# Mutating a nanobody against acyl carrier protein

The nanobody covers a mostly helical patch of acyl carrier protein, where acidic side chains and a lysine lie among nonpolar residues. A neighbouring loop and the target's N-terminus complete the surface.

Target sequence: MVFEKVKEIIVDQLGVDEEEITLETTFEDLGVDSLDLFQIVIEIEESFNIKIENAEDIKSVKDAVEFIEAQK

Starting nanobody: QLQLVESGGGLVQAGGSMRLSCAASGTLDDYWMGWHRQAPGKQRELVAKISSKYTVYDDSVKGRFTISRDNTKNTVYLQMNSLKVEDTAVYYCAATTIYEDEFKYWGQGTQVTVSS

In silico complex, binder last:
């Protein structure tokens, strides 16, 4: 599932507990700086073979999942 | 338990237009709403889908079909222009949550027949 893969990427990048991550979780809630966000975006692009040109529009896990599902 | 009811199908001449409607029994929030079609002897295929932020079209209908939604009426529309004989199919309204990978809720279907 797209959500589970996105969650794995965030957990691997940030080292947070996966229980902290829901679809409503924002990157601001996780305390993500811009470097961490860029790395998460790169990992998403590689994992799903997609290009994210407007990363500023992706503020939550739900935003990421919805964007990825729109590319299929 | 979202229930979907299609309407608006029928017979139309090639080059003509038709609008399909899909009334949902509840809010469209957090759903992908989609139109699929199935021609005789073929597999059901996605035609278009819409979320709160995105629209997606199959290449065969881009520029001819427009999906839209009215959240105050919980209704999704498919405007079909420049219809071709190969657009003949049963058209299904479908829904899935944005958390799921596959459409789970389906309407009964409405026949669209394009005559030459």
């Amino acid at each position: 599932m797209v959500f589970e893969k996105v969650k794995e990427i965030i957990v691997d990048q940030l080292g947070v507990d996966e229980e902290e991550i829901t679809l409503e979780t924002t990157f601001e809630d996780l305390g993500v700086d811009s470097l961490d966000l860029f790395q998460i975006v790169i990992e998403i692009e590689e994992s799903f073979n997609i290009k994210i040109e407007n990363a500023e529009d992706i503020k939550s896990v739900k935003d990421a999942v919805e964007f990825i599902e729109a590319q299929k | 338990q979202l229930q979907l009811v299609e309407s608006g199908g029928g017979l139309v001449q090639a080059g003509g237009s038709m609008r399909l409607s899909c009334a949902a029994s509840g809010t469209l929030d957090d759903y992908w709403m989609g139109w699929h079609r199935q021609a005789p002897g073929k597999q059901r295929e996605l035609v278009a889908k819409i979320s709160s932020k995105y629209t997606v079209y199959d290449d065969s209908v881009k520029g001819r079909f427009t999906i839209s939604r009215d959240n105050t009426k919980n209704t999704v529309y498919l405007q079909m222009n420049s219809l071709k004989v190969e657009d003949t199919a049963v058209y299904y309204c479908a829904a899935t949550t944005i958390y799921e990978d596959e459409f789970k809720y389906w309407g009964q279907g409405t026949q669209v027949t394009v005559s030459s």

In the starting complex, CDR1 pairs Asp30 with target Lys62 and lays Trp32 against target Glu69 and Ala70. CDR2 follows the target helix from Asp63 to Ala70, while CDR3 reaches target Met1, Leu23 and Lys62. Numbering is sequential along each chain, with no antibody scheme applied.

Every structure and every effect on binding here is computed, and none is measured. All mutations are in the nanobody, and each mutant is built on and compared with the reference, the best design so far.

## Mutant 1: Lys49→Arg

Lys49→Arg is predicted to leave the stability of the complex about the same. In CDR2, Lys49 hydrogen-bonds to the backbone of target Glu69. Arginine keeps that bond and also reaches the backbone of target Lys72, without evident benefit. The starting design remains the reference.

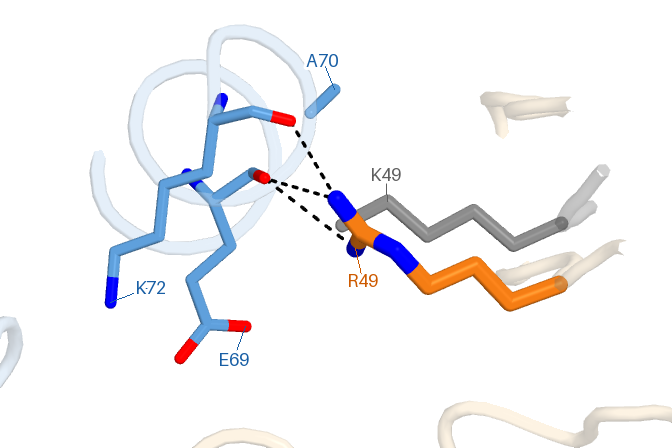
Lys49→Arg near target Glu69, Ala70 and Lys72, with the old side chain gray, the new one orange and target residues blue. Throughout, dashed lines are the polar contacts of just the one model drawn; the text counts only contacts that most of the models share.

## Mutant 2: Asp101→Glu

Asp101→Glu, in CDR3, is predicted to be neutral and is not kept. Aspartate rests on target Met1, close to the like charge of target Glu69. The longer glutamate avoids that approach and touches target Val2 as well as Met1, but binder Lys53 stops packing against target Glu66.

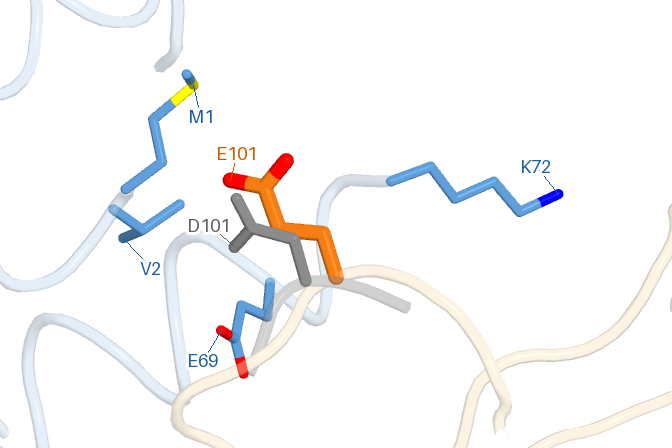
Asp101→Glu with target Met1, Val2, Glu69 and Lys72.

## Mutant 3: Asp30→Arg

Asp30→Arg is predicted to destabilize the complex. Aspartate forms a salt bridge with target Lys62, whereas arginine cannot be placed reliably. The charge reversal probably turns an attraction into a repulsion.

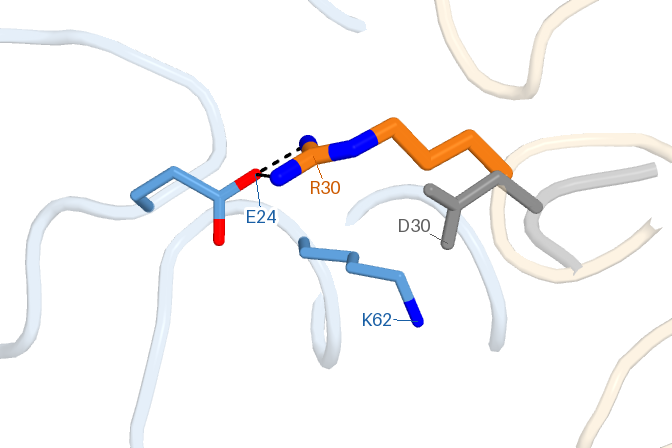
Asp30→Arg beside target Glu24 and Lys62.

## Mutant 4: Lys49→Ser

For Lys49→Ser, the prediction is a destabilized complex. The new geometry is uncertain, but serine is probably too short to replace lysine's hydrogen bond to the backbone of target Glu69. It also removes a positive charge facing an acidic surface.

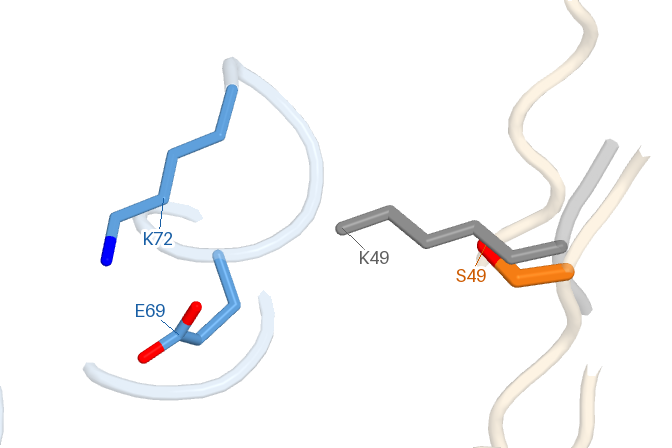
Lys49→Ser with target Glu69 and Lys72.

## Mutant 5: Ser51→Asn

Ser51→Asn makes little difference to predicted stability, so serine stays. Ser51 in CDR2 sits against target Glu66 and hydrogen-bonds to it. Asparagine only grazes that glutamate, and binder Lys53 loses its packing there too, which suggests that these contacts are dispensable.

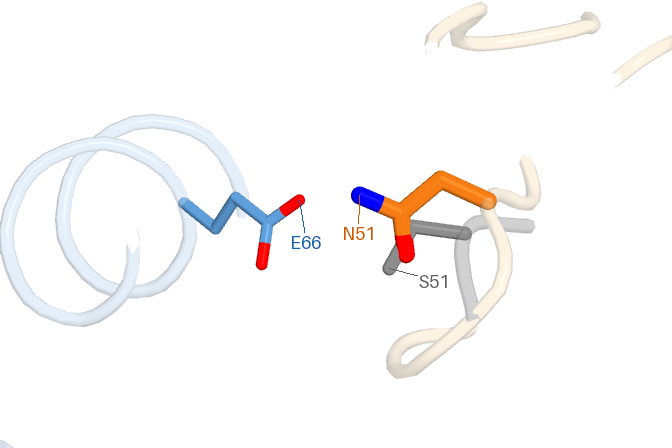
Ser51→Asn next to target Glu66.

## Mutant 6: Lys49→Tyr + Ser52→Arg

Together, Lys49→Tyr + Ser52→Arg are predicted to destabilize the complex. They replace the lysine bonded to the backbone of target Glu69 and a small CDR2 serine that just brushes target Glu66. Neither new residue has a dependable modelled position, and either could be responsible.

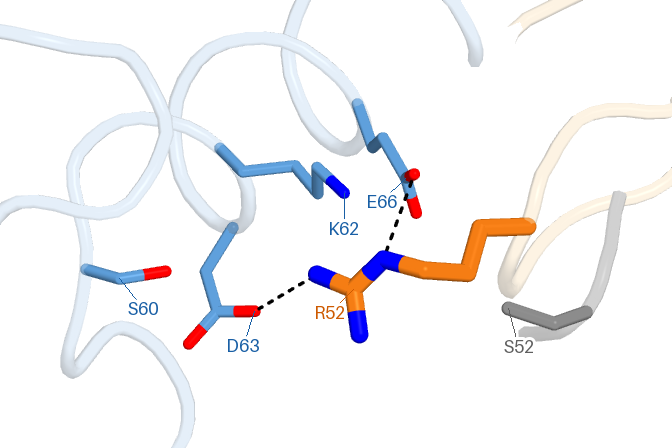
Ser52→Arg among target Ser60, Lys62, Asp63 and Glu66.

## Mutant 7: Tyr54→Asn

Destabilization is predicted for Tyr54→Asn. The CDR2 tyrosine lies across Glu66, Phe67 and Ala70 of the target helix. Where asparagine would sit is unclear, but a small polar amide is unlikely to cover this partly nonpolar surface as an aromatic ring does.

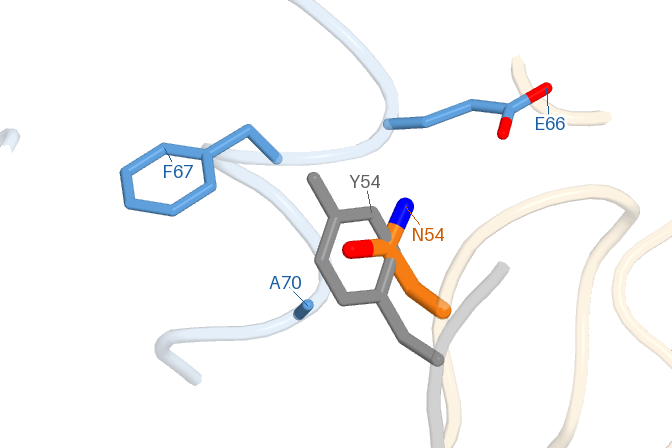
Tyr54→Asn with target Glu66, Phe67 and Ala70.

## Mutant 8: Tyr99→Phe + Asp101→Thr

With Tyr99→Phe + Asp101→Thr, predicted stability is essentially unchanged, and neither is kept. Phenylalanine rests on target Leu23 as tyrosine does. Threonine trades aspartate's contact with target Met1 for hydrogen bonds to target Glu69 and Lys72. It also removes the like-charge pairing with Glu69, yet the pair shows no net gain.

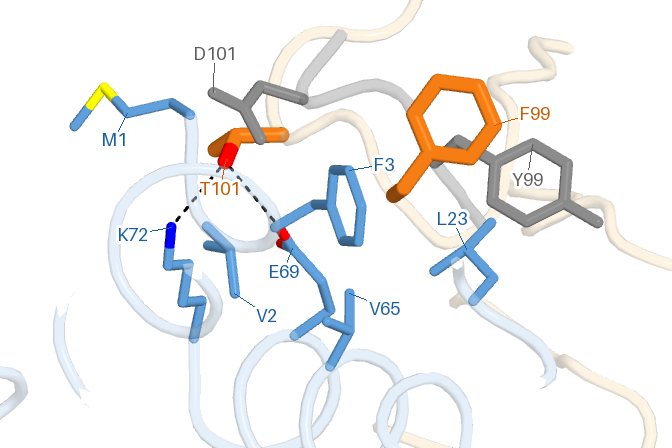
Tyr99→Phe + Asp101→Thr with target residues including Met1, Leu23, Glu69 and Lys72.

## Mutant 9: Ile98→Leu + Phe103→Trp

Ile98→Leu + Phe103→Trp is predicted to stabilize the complex, and this CDR3 pair enters the reference. Isoleucine touches only target Lys62, while leucine fits among target Leu23, Lys62, Val65 and Glu66. Nearby, binder Asp30 gains contact with target Leu23, and binder Tyr99 and Asp101 hydrogen-bond to the backbones of target Leu23 and Met1, respectively. Binder Lys53 loses its packing against target Glu66.

Leucine branches farther from the backbone than isoleucine, which may suit this site's shape. Position 103 has no lasting target contact before or after, but the two effects are not separated.

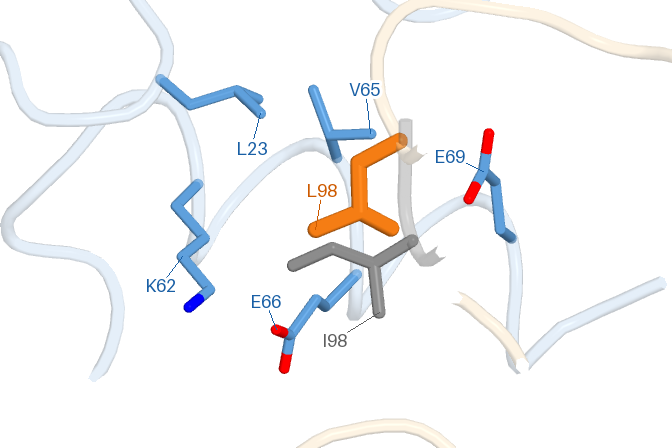
Ile98→Leu among target Leu23, Lys62, Val65, Glu66 and Glu69.

## Mutant 10: Ser51→Gly + Ser52→Thr

The complex is predicted to be destabilized by Ser51→Gly + Ser52→Thr. Both serines hydrogen-bond to target Glu66 in the current reference. Threonine keeps its bond and adds one through its backbone, but glycine hardly meets Glu66, and binder Leu98 loses target Val65. Glycine may loosen the loop, or threonine's bulk may shift it.

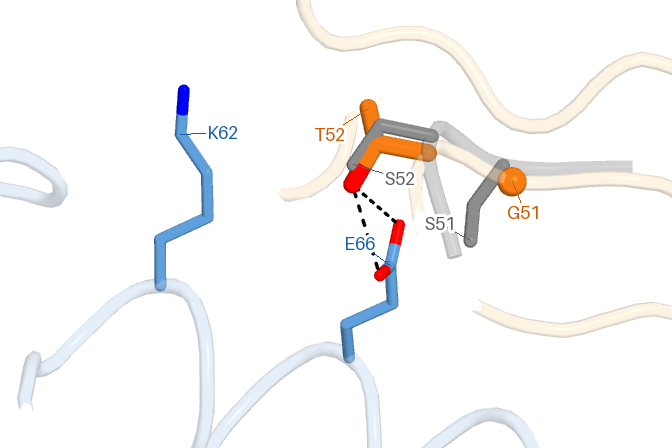
Ser51→Gly + Ser52→Thr beside target Lys62 and Glu66.

## Mutant 11: Asp30→Ile + Thr97→Ile

Asp30→Ile + Thr97→Ile is predicted to destabilize the complex severely. Asp30 touches target Leu23 and pairs with target Lys62, while Thr97 in CDR3 makes no persistent target contact. Neither isoleucine can be located with confidence. Losing the salt bridge is a plausible cause, though position 97 may contribute.

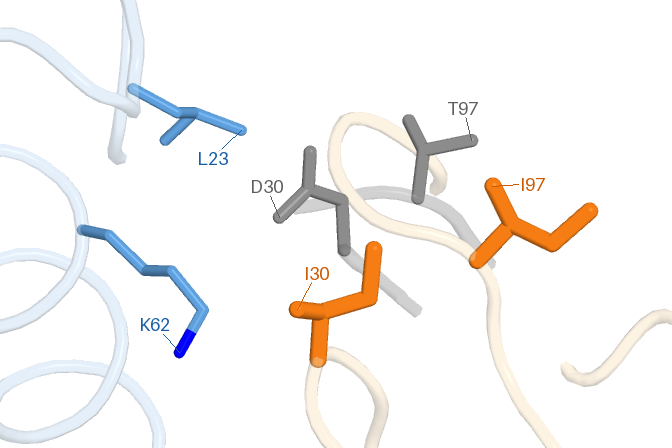
Asp30→Ile + Thr97→Ile with target Leu23 and Lys62.

## Mutant 12: Lys49→Arg

On the reference carrying Leu98 and Trp103, Lys49→Arg is predicted to stabilize the complex and is carried forward. Arginine bonds to the backbone of target Glu69 just as lysine does. Around target Glu66, binder Ser52 gains a backbone hydrogen bond, while those from binder Ser51 and the Lys53 backbone disappear. These contacts do not explain the gain, but the contrast with mutant 1 suggests that background matters.

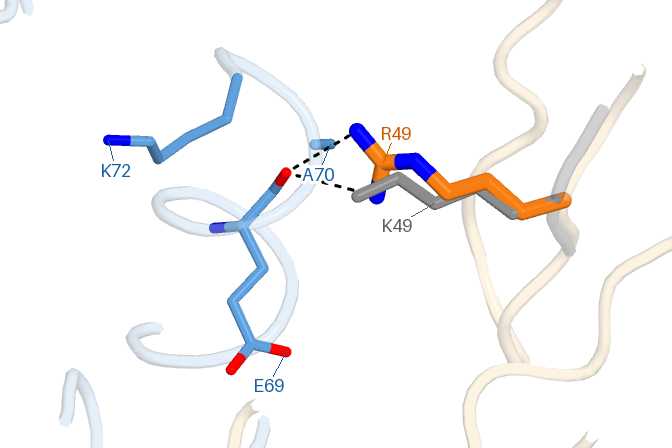
Lys49→Arg near target Glu69, Ala70 and Lys72.

## Mutant 13: Lys53→Ser

No appreciable change in stability is predicted for Lys53→Ser, and lysine stays. This CDR2 position exchanges its salt bridge to target Asp63 for side-chain and backbone hydrogen bonds to target Glu66, which may compensate. Binder Ser51 regains its bond to that glutamate as binder Ser52 loses its backbone bond.

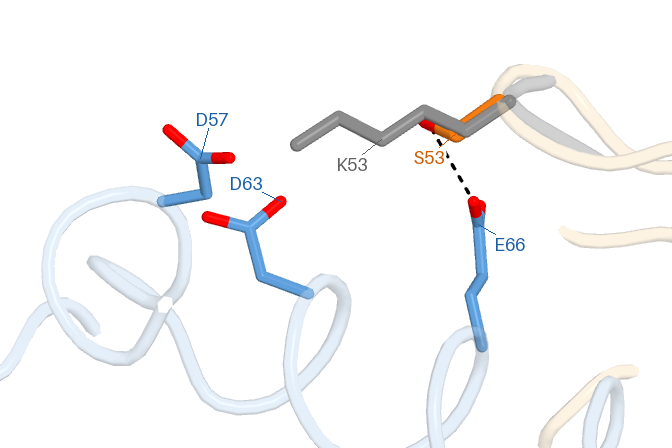
Lys53→Ser with target Asp57, Asp63 and Glu66.

## Mutant 14: Thr97→Ser

Thr97→Ser is predicted to stabilize the complex and joins the reference. Neither residue engages the target consistently, and binder Ser52 loses its backbone bond to target Glu66, so the contacts offer no explanation. Removing a methyl group beside binder Leu98 might let CDR3 settle more easily.

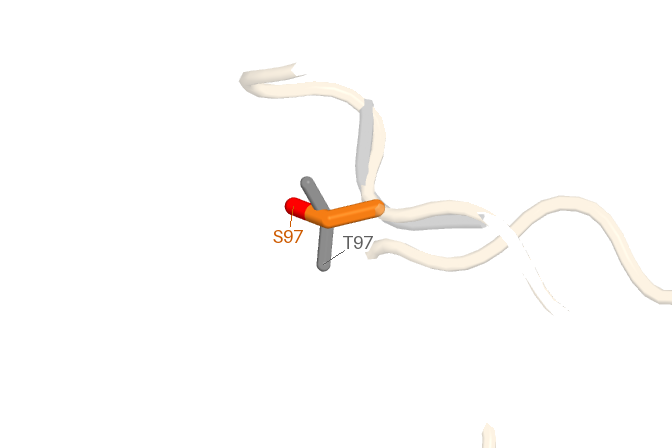
Thr97→Ser, with no target residue near enough to draw.

## Mutant 15: Asp30→Thr + Leu98→Ile

A large destabilization is predicted for Asp30→Thr + Leu98→Ile. Threonine gives up the salt bridge to target Lys62 and the contact with target Leu23. Isoleucine still touches those residues but loses target Val65 and Glu66, and binder Tyr99 releases the Leu23 backbone. New links from binder Ser52 to target Lys62 and from binder Asp101 to target Lys72 apparently cannot offset losses in both CDR1 and CDR3.

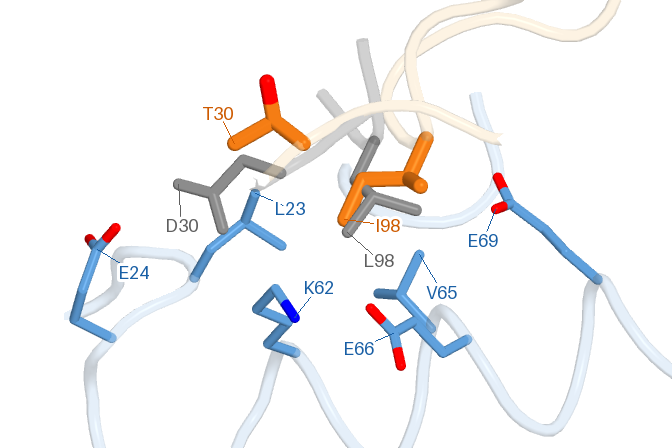
Asp30→Thr + Leu98→Ile with target residues including Leu23, Lys62, Val65 and Glu66.

## Mutant 16: Asp30→Tyr + Ser52→Leu

Asp30→Tyr + Ser52→Leu is predicted to destabilize the complex. Tyrosine lies against target Leu23, Glu24 and Lys62 and replaces a like-charge approach to Glu24 with a hydrogen bond, but it cannot form the salt bridge. Leucine loses serine's hydrogen bond to target Glu66 and only skims the surface. The lost polar contacts may outweigh the added packing.

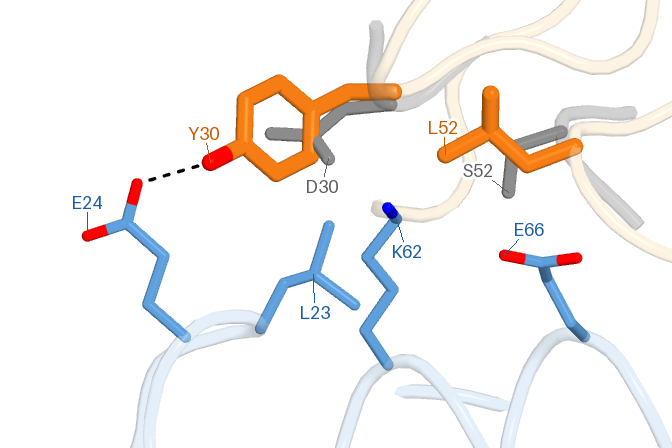
Asp30→Tyr + Ser52→Leu with target Leu23, Glu24, Lys62 and Glu66.

## Mutant 17: Arg49→Lys + Lys53→Gly

Combining Arg49→Lys + Lys53→Gly is predicted to destabilize the complex. In this reference, Arg49 bonds to the backbones of target Glu69 and Lys72, and lysine reaches only Glu69. Glycine keeps the backbone bond to target Glu66 but loses the salt bridge to target Asp63. Either loss could matter, even though binder Trp32 gains contact with target Glu66.

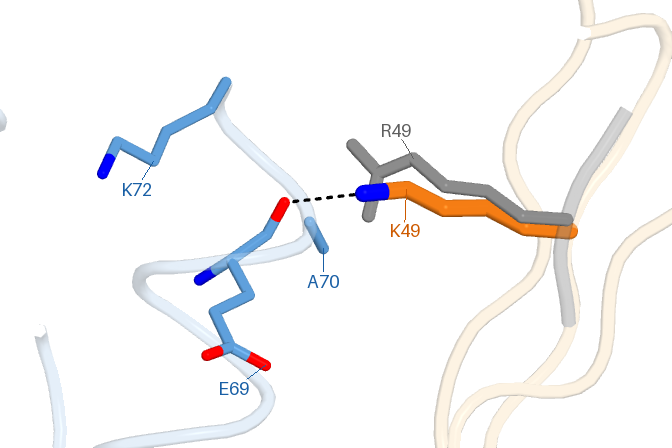
Arg49→Lys near target Glu69, Ala70 and Lys72.

## Mutant 18: Arg49→Lys + Leu98→Glu

For Arg49→Lys + Leu98→Glu, the predicted effect is destabilizing. Lysine again misses target Lys72, and binder Trp32 again picks up target Glu66. Glutamate forms a salt bridge with target Lys62, but loses target Val65 and brings negative charge close to Glu66. A nonpolar residue probably suits this mixed site better, although the change at 49 clouds the comparison.

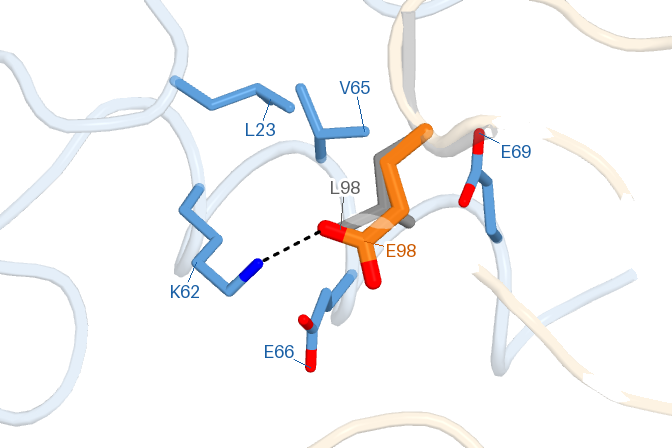
Leu98→Glu among target Leu23, Lys62, Val65, Glu66 and Glu69.

## Mutant 19: Lys53→Ser

With Ser97 now in the nanobody, Lys53→Ser is again predicted to be neutral and is not kept. The backbone bond to target Glu66 persists, and a hydroxyl bond to the same glutamate replaces the salt bridge to target Asp63. Positive charge therefore seems optional here.

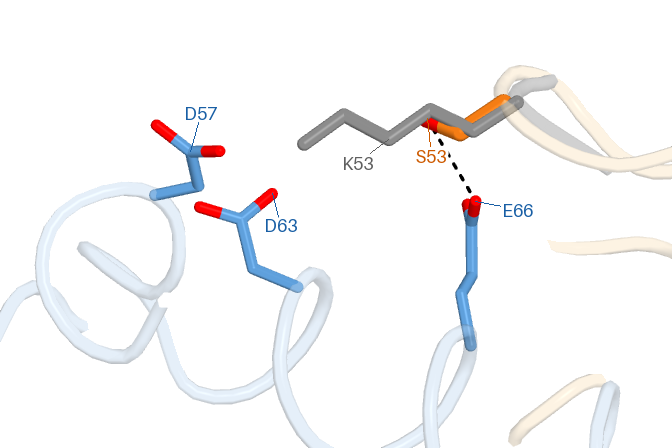
Lys53→Ser beside target Asp57, Asp63 and Glu66.

## The final design

The best design is mutant 14, which carries Lys49→Arg + Thr97→Ser + Ile98→Leu + Phe103→Trp. Its complex is predicted to be far more stable than the starting one, and its interface is modelled with confidence.

Final nanobody: QLQLVESGGGLVQAGGSMRLSCAASGTLDDYWMGWHRQAPGKQRELVARISSKYTVYDDSVKGRFTISRDNTKNTVYLQMNSLKVEDTAVYYCAATSLYEDEWKYWGQGTQVTVSS

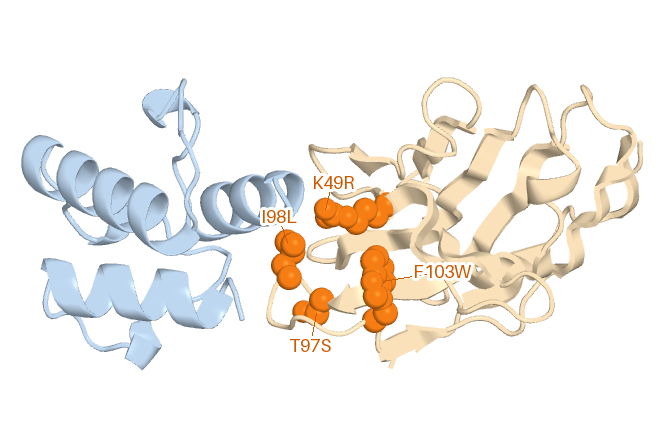
The whole final complex, with the target pale blue, the binder pale orange and side chains that differ from the start as orange spheres.

## What this target wants from a binder

The predictions favor aspartate at binder position 30, opposite target Lys62, and leucine at 98, between target Leu23 and the helix. They also favor an aromatic ring at 54 over target Phe67 and Ala70, and a long, positive hydrogen-bond donor at 49, preferably arginine once Leu98 and Trp103 are present. Serine is preferred to threonine at 97, despite making no steady contact.

Binder Trp32, Val56 and Tyr99 supply further packing, and small polar residues at 51 and 52 meet target Glu66. There is some latitude, since asparagine at 51, serine at 53, phenylalanine at 99 and glutamate or threonine at 101 all occur in neutral mutants.

The predictions argue against replacing binder Asp30 or shortening the side chains at 49 and 54. On the weaker evidence of paired mutations, they also discourage bulky residues at 52, glycine at 51 or 53, and negative charge at 98.